# Nanobody recognition of a Roseburia DUF4313 protein

The target is a protein from the gut bacterium Roseburia that contains DUF4313, a domain of unknown function. The binding site consists mostly of β-strands, with nearby loops and a stretch of helix, and mixes aromatic and acidic side chains.

Target sequence: MNEEIKVIKDDRGVEYKCLTYTSHFTGETDVAFDIQQYMNNGNMYIGLGCNEEGYLEPFADLTVNLGDTTPNYCAYVDTNNLPDAETFIADNELGTFTGFVKRSGYCEYPLYMFNPDKLRELCPDGLAMYEKNKGIVSENKQKNETR

Starting nanobody: EVQLVESGGGLVQAGDSLRLSCTASGRTSSIYAVAWFRQAPGKEREFVSVIRLRTGPTDYADSVRGRFSISADSAKNTVYLQMNSLKPEDTAVYYCAVDTTFSRLLSRDEEYYDHWGQGTQVTVSS

Residues are numbered sequentially along each chain, not by an antibody scheme. All structures and binding outcomes here are computed predictions, not laboratory measurements. Each round makes substitutions in the nanobody and compares the variant with the parent sequence, the best design so far.

## The CDR2 edge

Round 1 makes G56→Y, at a glycine that only grazes target M39. Predicted binding is essentially unchanged. The tyrosine also just brushes M39, while binder P57 loses its packing there, so the ring seems to add nothing useful. The parent sequence stays.

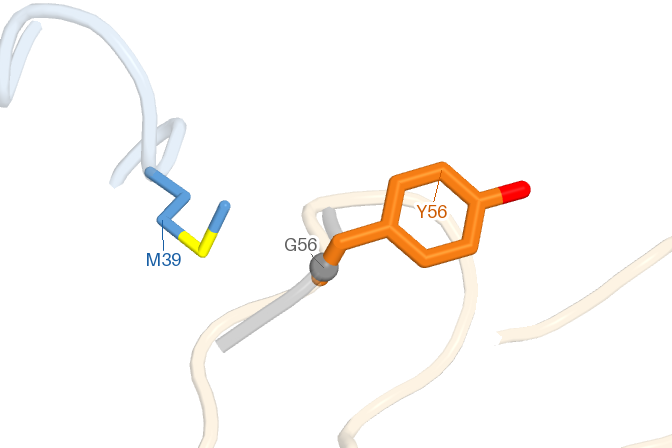
G56→Y beside target M39, with the old side chain gray, the new one orange and target residues blue, as in all close-ups. The close-ups each come from a single predicted structure, whose polar contacts are dashed; the discussion ignores those that don't recur across predictions.

Round 2 tries T55→Y. The threonine lies against target Y45 and makes a backbone-to-backbone hydrogen bond with target M39. The variant performs on a par with the parent in silico and is not kept. The tyrosine packs against target Y38, Y45 and D61 and hydrogen-bonds to D61, but the M39 bond is gone. Gains and losses may cancel.

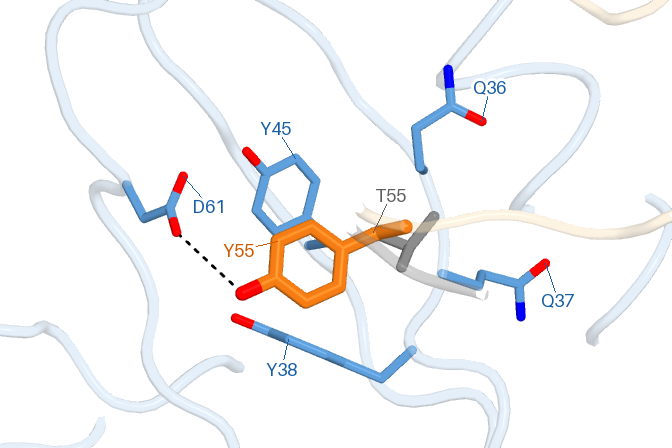
T55→Y with target Y38, Y45 and D61.

## CDR3 and the neighboring loops

Round 3 combines L105→G/Y112→D in CDR3. The leucine rests on the target helix at D125 and M129, whereas the tyrosine has no lasting contact. Predicted binding is much weaker. Glycine leaves the helix and only skims target Q36, and the aspartate makes no steady contact. Lost nonpolar packing is a plausible cause, though either change could also unsettle the loop.

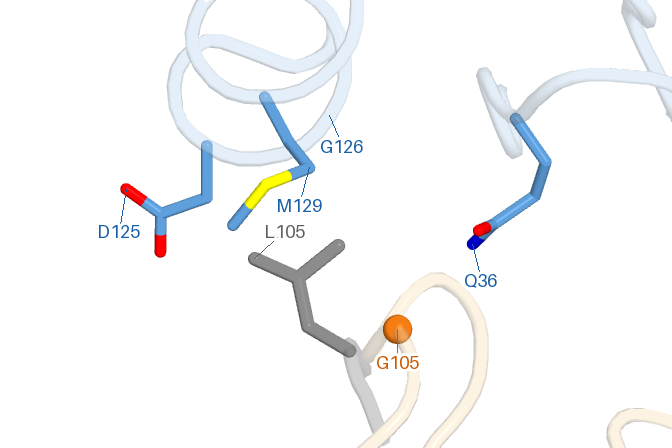
L105→G with target Q36, D125 and M129.

In round 4, A33→N/S103→F replaces a CDR1 alanine with no steady target contact and a CDR3 serine that sits against target D34. The pair underperforms badly in silico. The asparagine stays clear of the target, the phenylalanine lies on target Y16 instead of D34, and binder T55 loses its backbone bond. Position 103 may lack room for a ring, but the asparagine could share the blame.

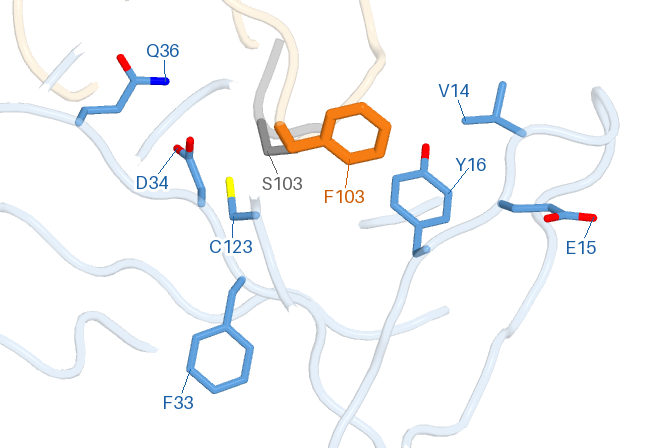
S103→F with target Y16, F33 and D34.

Round 5 introduces Y32→R/R54→H. In CDR1, Y32 hydrogen-bonds to the backbone of target L56 and packs on P58; in CDR2, R54 forms a salt bridge with target D61. Predicted binding is weaker. The new arginine pairs with target D34, while the histidine touches target Y45 and hydrogen-bonds to D61. These contacts apparently do not repay the loss of a ring against proline and of the original salt bridge.

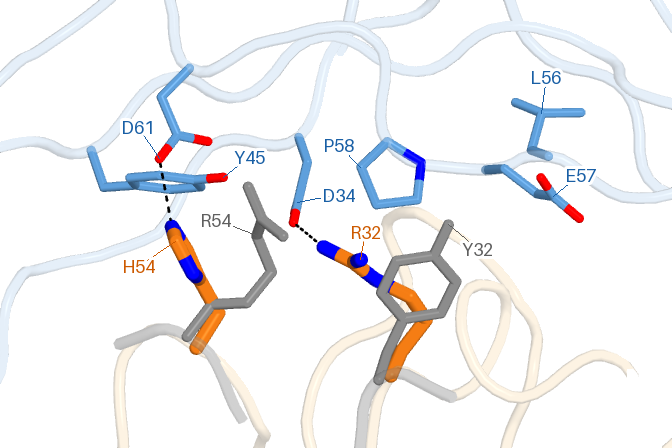
Y32→R/R54→H with target D34, Y45, L56, P58 and D61.

## The pocket between the strands

Round 6 tests T55→M/F102→Y. T55 meets target M39 and Y45, and CDR3's F102 nestles among target Y16, A32, F33, D34, L48, G49 and L56. Predicted binding is far weaker, and no reliable bound arrangement emerges. Burying a hydroxyl in a largely nonpolar pocket could be costly, but there are no dependable contacts to support this, and methionine may contribute.

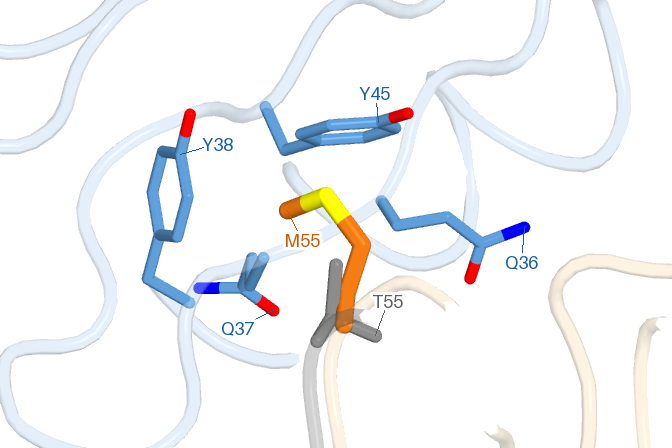
T55→M near target Y38 and Y45, with the variant laid onto the earlier design's pose.

Round 7 changes only the pocket residue, with F102→L. This variant underperforms the parent in silico. Leucine still touches target Y16, A32, D34 and L56 but no longer reaches F33, L48 or G49, and binder Y32, T55 and T100 each lose a contact. The pocket seems to need the reach and flat shape of phenylalanine, beyond mere hydrophobicity.

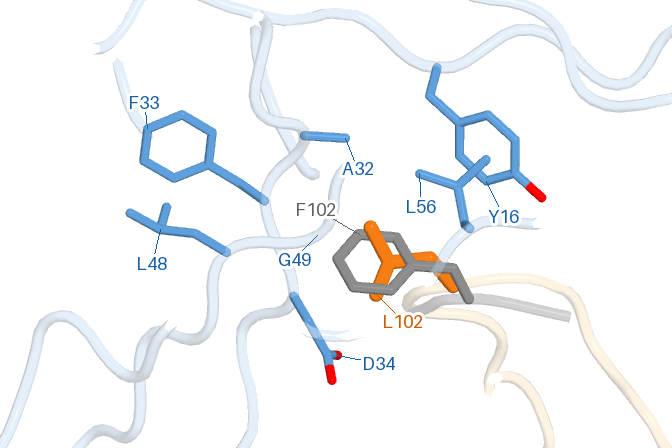
F102→L with target Y16, A32, F33, D34, L48, G49 and L56.

Round 8 makes R27→I/F102→L. Alongside F102's pocket contacts, CDR1's R27 forms a salt bridge with target E57, hydrogen-bonds to the backbone of target E52 and leans on target Y55. Here predicted binding is much weaker. Isoleucine packs on target Y55 and E57 without either polar bond, and leucine again underfills the pocket. The larger decline than with leucine alone suggests that the arginine suits this acidic patch.

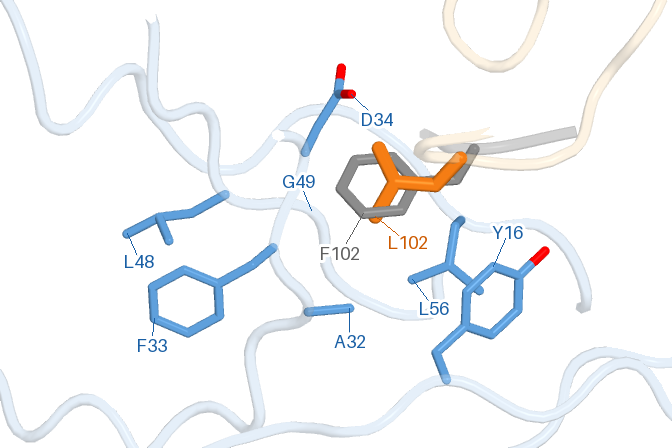
F102→L among target Y16, A32, D34, L48 and L56.

## The charged rim and the approach to the pocket

Round 9 brings S103→H/D114→W to CDR3, where the serine touches target D34 and the aspartate pairs with target R12. In silico, the variant falls far below the parent. Histidine contacts target Y16, D34 and C123 and hydrogen-bonds to the F33 backbone, while tryptophan only packs on R12. Binder R54 and T55 also lose their bonds to the target. Both crowding at 103 and the missing salt bridge at 114 are plausible causes.

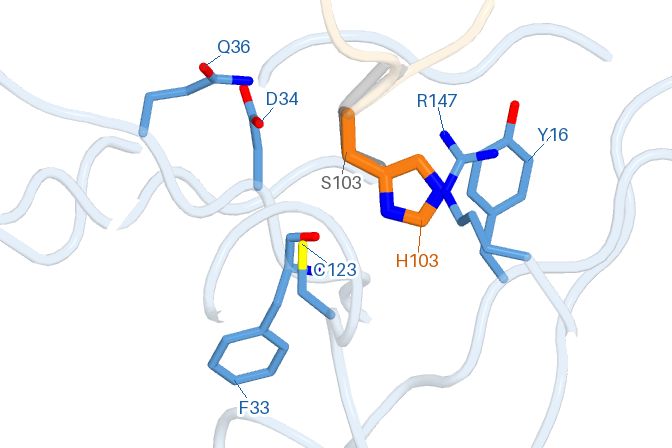
S103→H with target Y16, F33, D34 and C123.

Round 10 applies S29→D/R52→K. CDR1's S29 hydrogen-bonds to target E57, and CDR2's R52 forms a salt bridge with target D34 while resting on Q36. The result is weaker predicted binding. Aspartate puts a like charge beside E57, and lysine keeps the Q36 contact but loses the salt bridge. Positive charge alone may not replace arginine's longer, forked end, although the two effects cannot be separated.

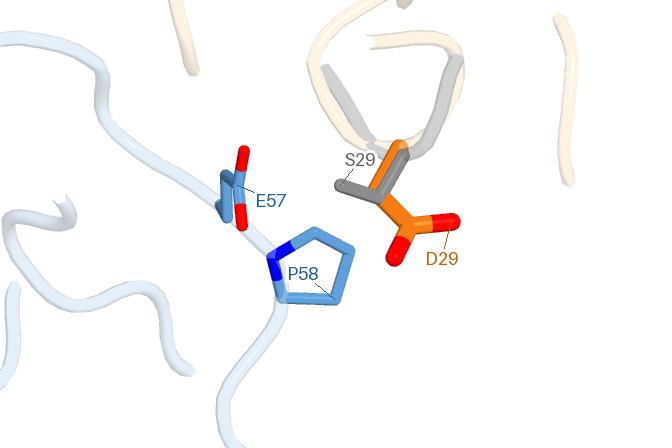
S29→D with target E57 and P58.

Round 11 makes S103→A, at the serine against target D34. Predicted binding is stronger, and the variant becomes the parent sequence. Alanine touches the same residue, so the contacts do not explain the gain. One possibility, consistent with the bulky variants, is that this spot is tight and the serine hydroxyl sheds water without finding a partner.

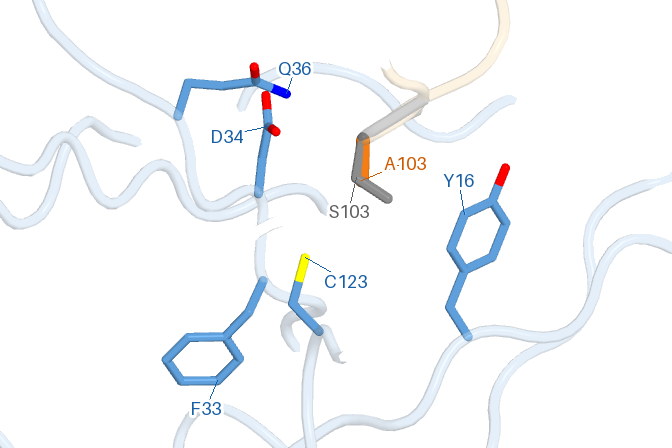
S103→A with target Y16, F33 and D34.

Round 12 tries T101→M, at a CDR3 threonine that hydrogen-bonds to target R12. The variant ties with the parent in silico and is set aside. Methionine packs on target R12 and V14, apparently an even trade for the hydrogen bond.

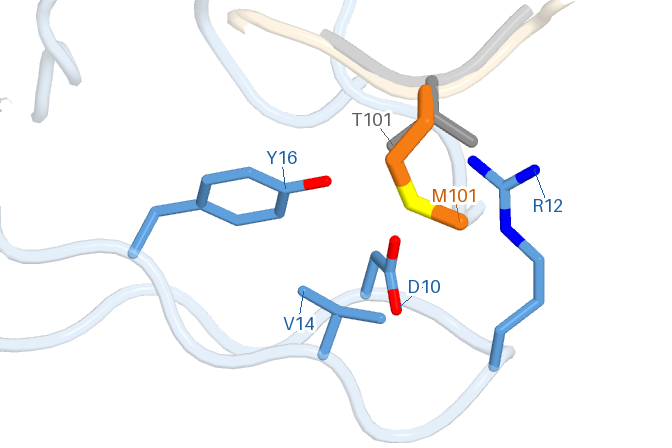
T101→M with target R12 and V14.

## CDR1 and CDR2 along the strands

Round 13 joins R52→E/T55→Y. In the current parent sequence, R52 pairs with target D34 and hydrogen-bonds to Q36, while T55 touches target Q37, Y38 and Y45 and bonds to the M39 backbone. Predicted binding is far weaker. Glutamate loses the salt bridge and hardly reaches Q36; tyrosine again meets target Y38, Y45 and D61. Since T55→Y alone was neutral in an earlier parent, charge reversal near D34 is the likelier cause.

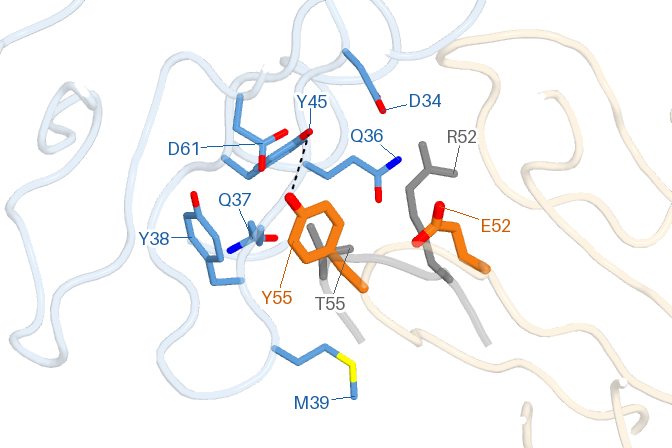
R52→E/T55→Y with target D34, Q36, Y38, Y45 and D61.

Round 14 makes S29→E/S30→R in CDR1. S29 hydrogen-bonds to target E57, and S30 only grazes target L56 and E57. The pair outperforms the parent in silico and is carried forward. R30 forms a salt bridge with target E57, hydrogen-bonds to the backbone of target E52 and packs on target Y55, which binder R27 leaves. E29 sits close to the like-charged E57. The arginine's contacts may outweigh that repulsion, but neither substitution is tested alone.

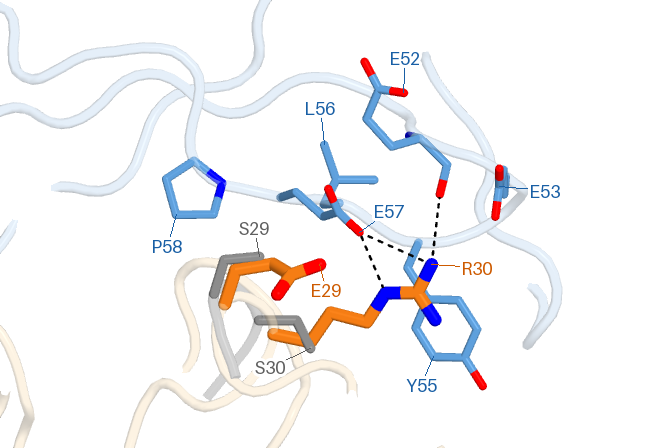
S29→E/S30→R with target E52, Y55 and E57.

Round 15 tests R52→P/T100→D. R52 meets target D34 and Q36, and CDR3's T100 hydrogen-bonds to target R12 through backbone and side chain. The variant underperforms by a wide margin in silico. Aspartate gains a salt bridge with R12, but proline has no steady target contact and binder T55 loses its backbone bond. Losing the D34 pairing, perhaps with distortion of CDR2, probably outweighs any gain.

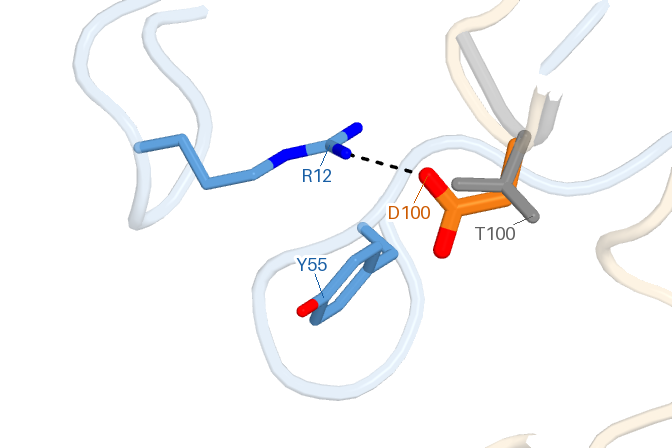
T100→D with target R12 and Y55.

Round 16 makes Y32→W/T55→V. Y32 bonds to the backbone of target L56 and packs on P58, while T55 touches target Y38 and Y45 and bonds to the M39 backbone. Predicted binding is stronger, and both substitutions are kept. Tryptophan lies across target E57 and P58, valine stays against Y38 and Y45, and both hydrogen bonds disappear. A broader ring and a nonpolar counterpart of threonine may fit these surfaces better, though their separate shares are unknown.

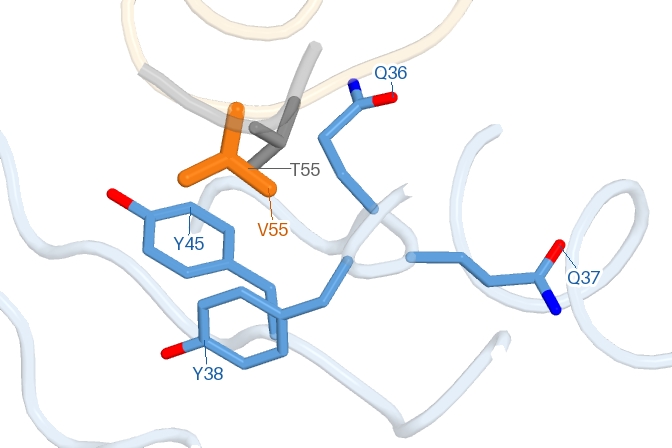
T55→V with target Y38 and Y45.

## What the target asks of a binder

The best design overall carries S29→E/S30→R/Y32→W/T55→V/S103→A. Its interface is modelled with confidence, and its predicted binding is much stronger than that of the starting nanobody.

Final nanobody: EVQLVESGGGLVQAGDSLRLSCTASGRTERIWAVAWFRQAPGKEREFVSVIRLRVGPTDYADSVRGRFSISADSAKNTVYLQMNSLKPEDTAVYYCAVDTTFARLLSRDEEYYDHWGQGTQVTVSS

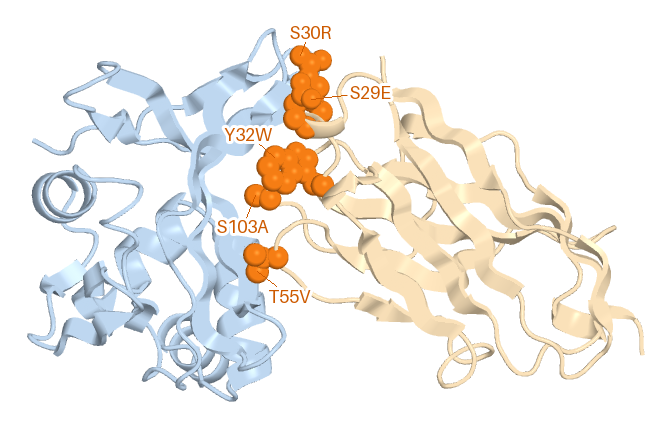
The final complex, with the target pale blue, the binder pale orange and side chains that differ from the start as orange spheres.

The predictions favor phenylalanine at binder position 102, filling the pocket lined by target Y16, A32, F33, L48 and L56, with a small alanine beside it at 103. These preferences rest on single substitutions and are the best supported.

Combined substitutions suggest the rest. Arginines suit the target's acids: binder R52 pairs with D34, R30 with E57 and, in the final design, R27 with E53. Binder D114 complements target R12, aided by hydrogen bonds from binder T100 and T101. The favored packing puts binder W32 on target P58, V55 on target Y38 and Y45, and L105 on the target helix.

The predictions argue against a smaller side chain at binder position 102 and, less directly, against rings at 103, glycine at 105 and any loss of the salt bridge from 52 to target D34. Extra bulk at 55, 56 or 101 brings no predicted benefit on its own.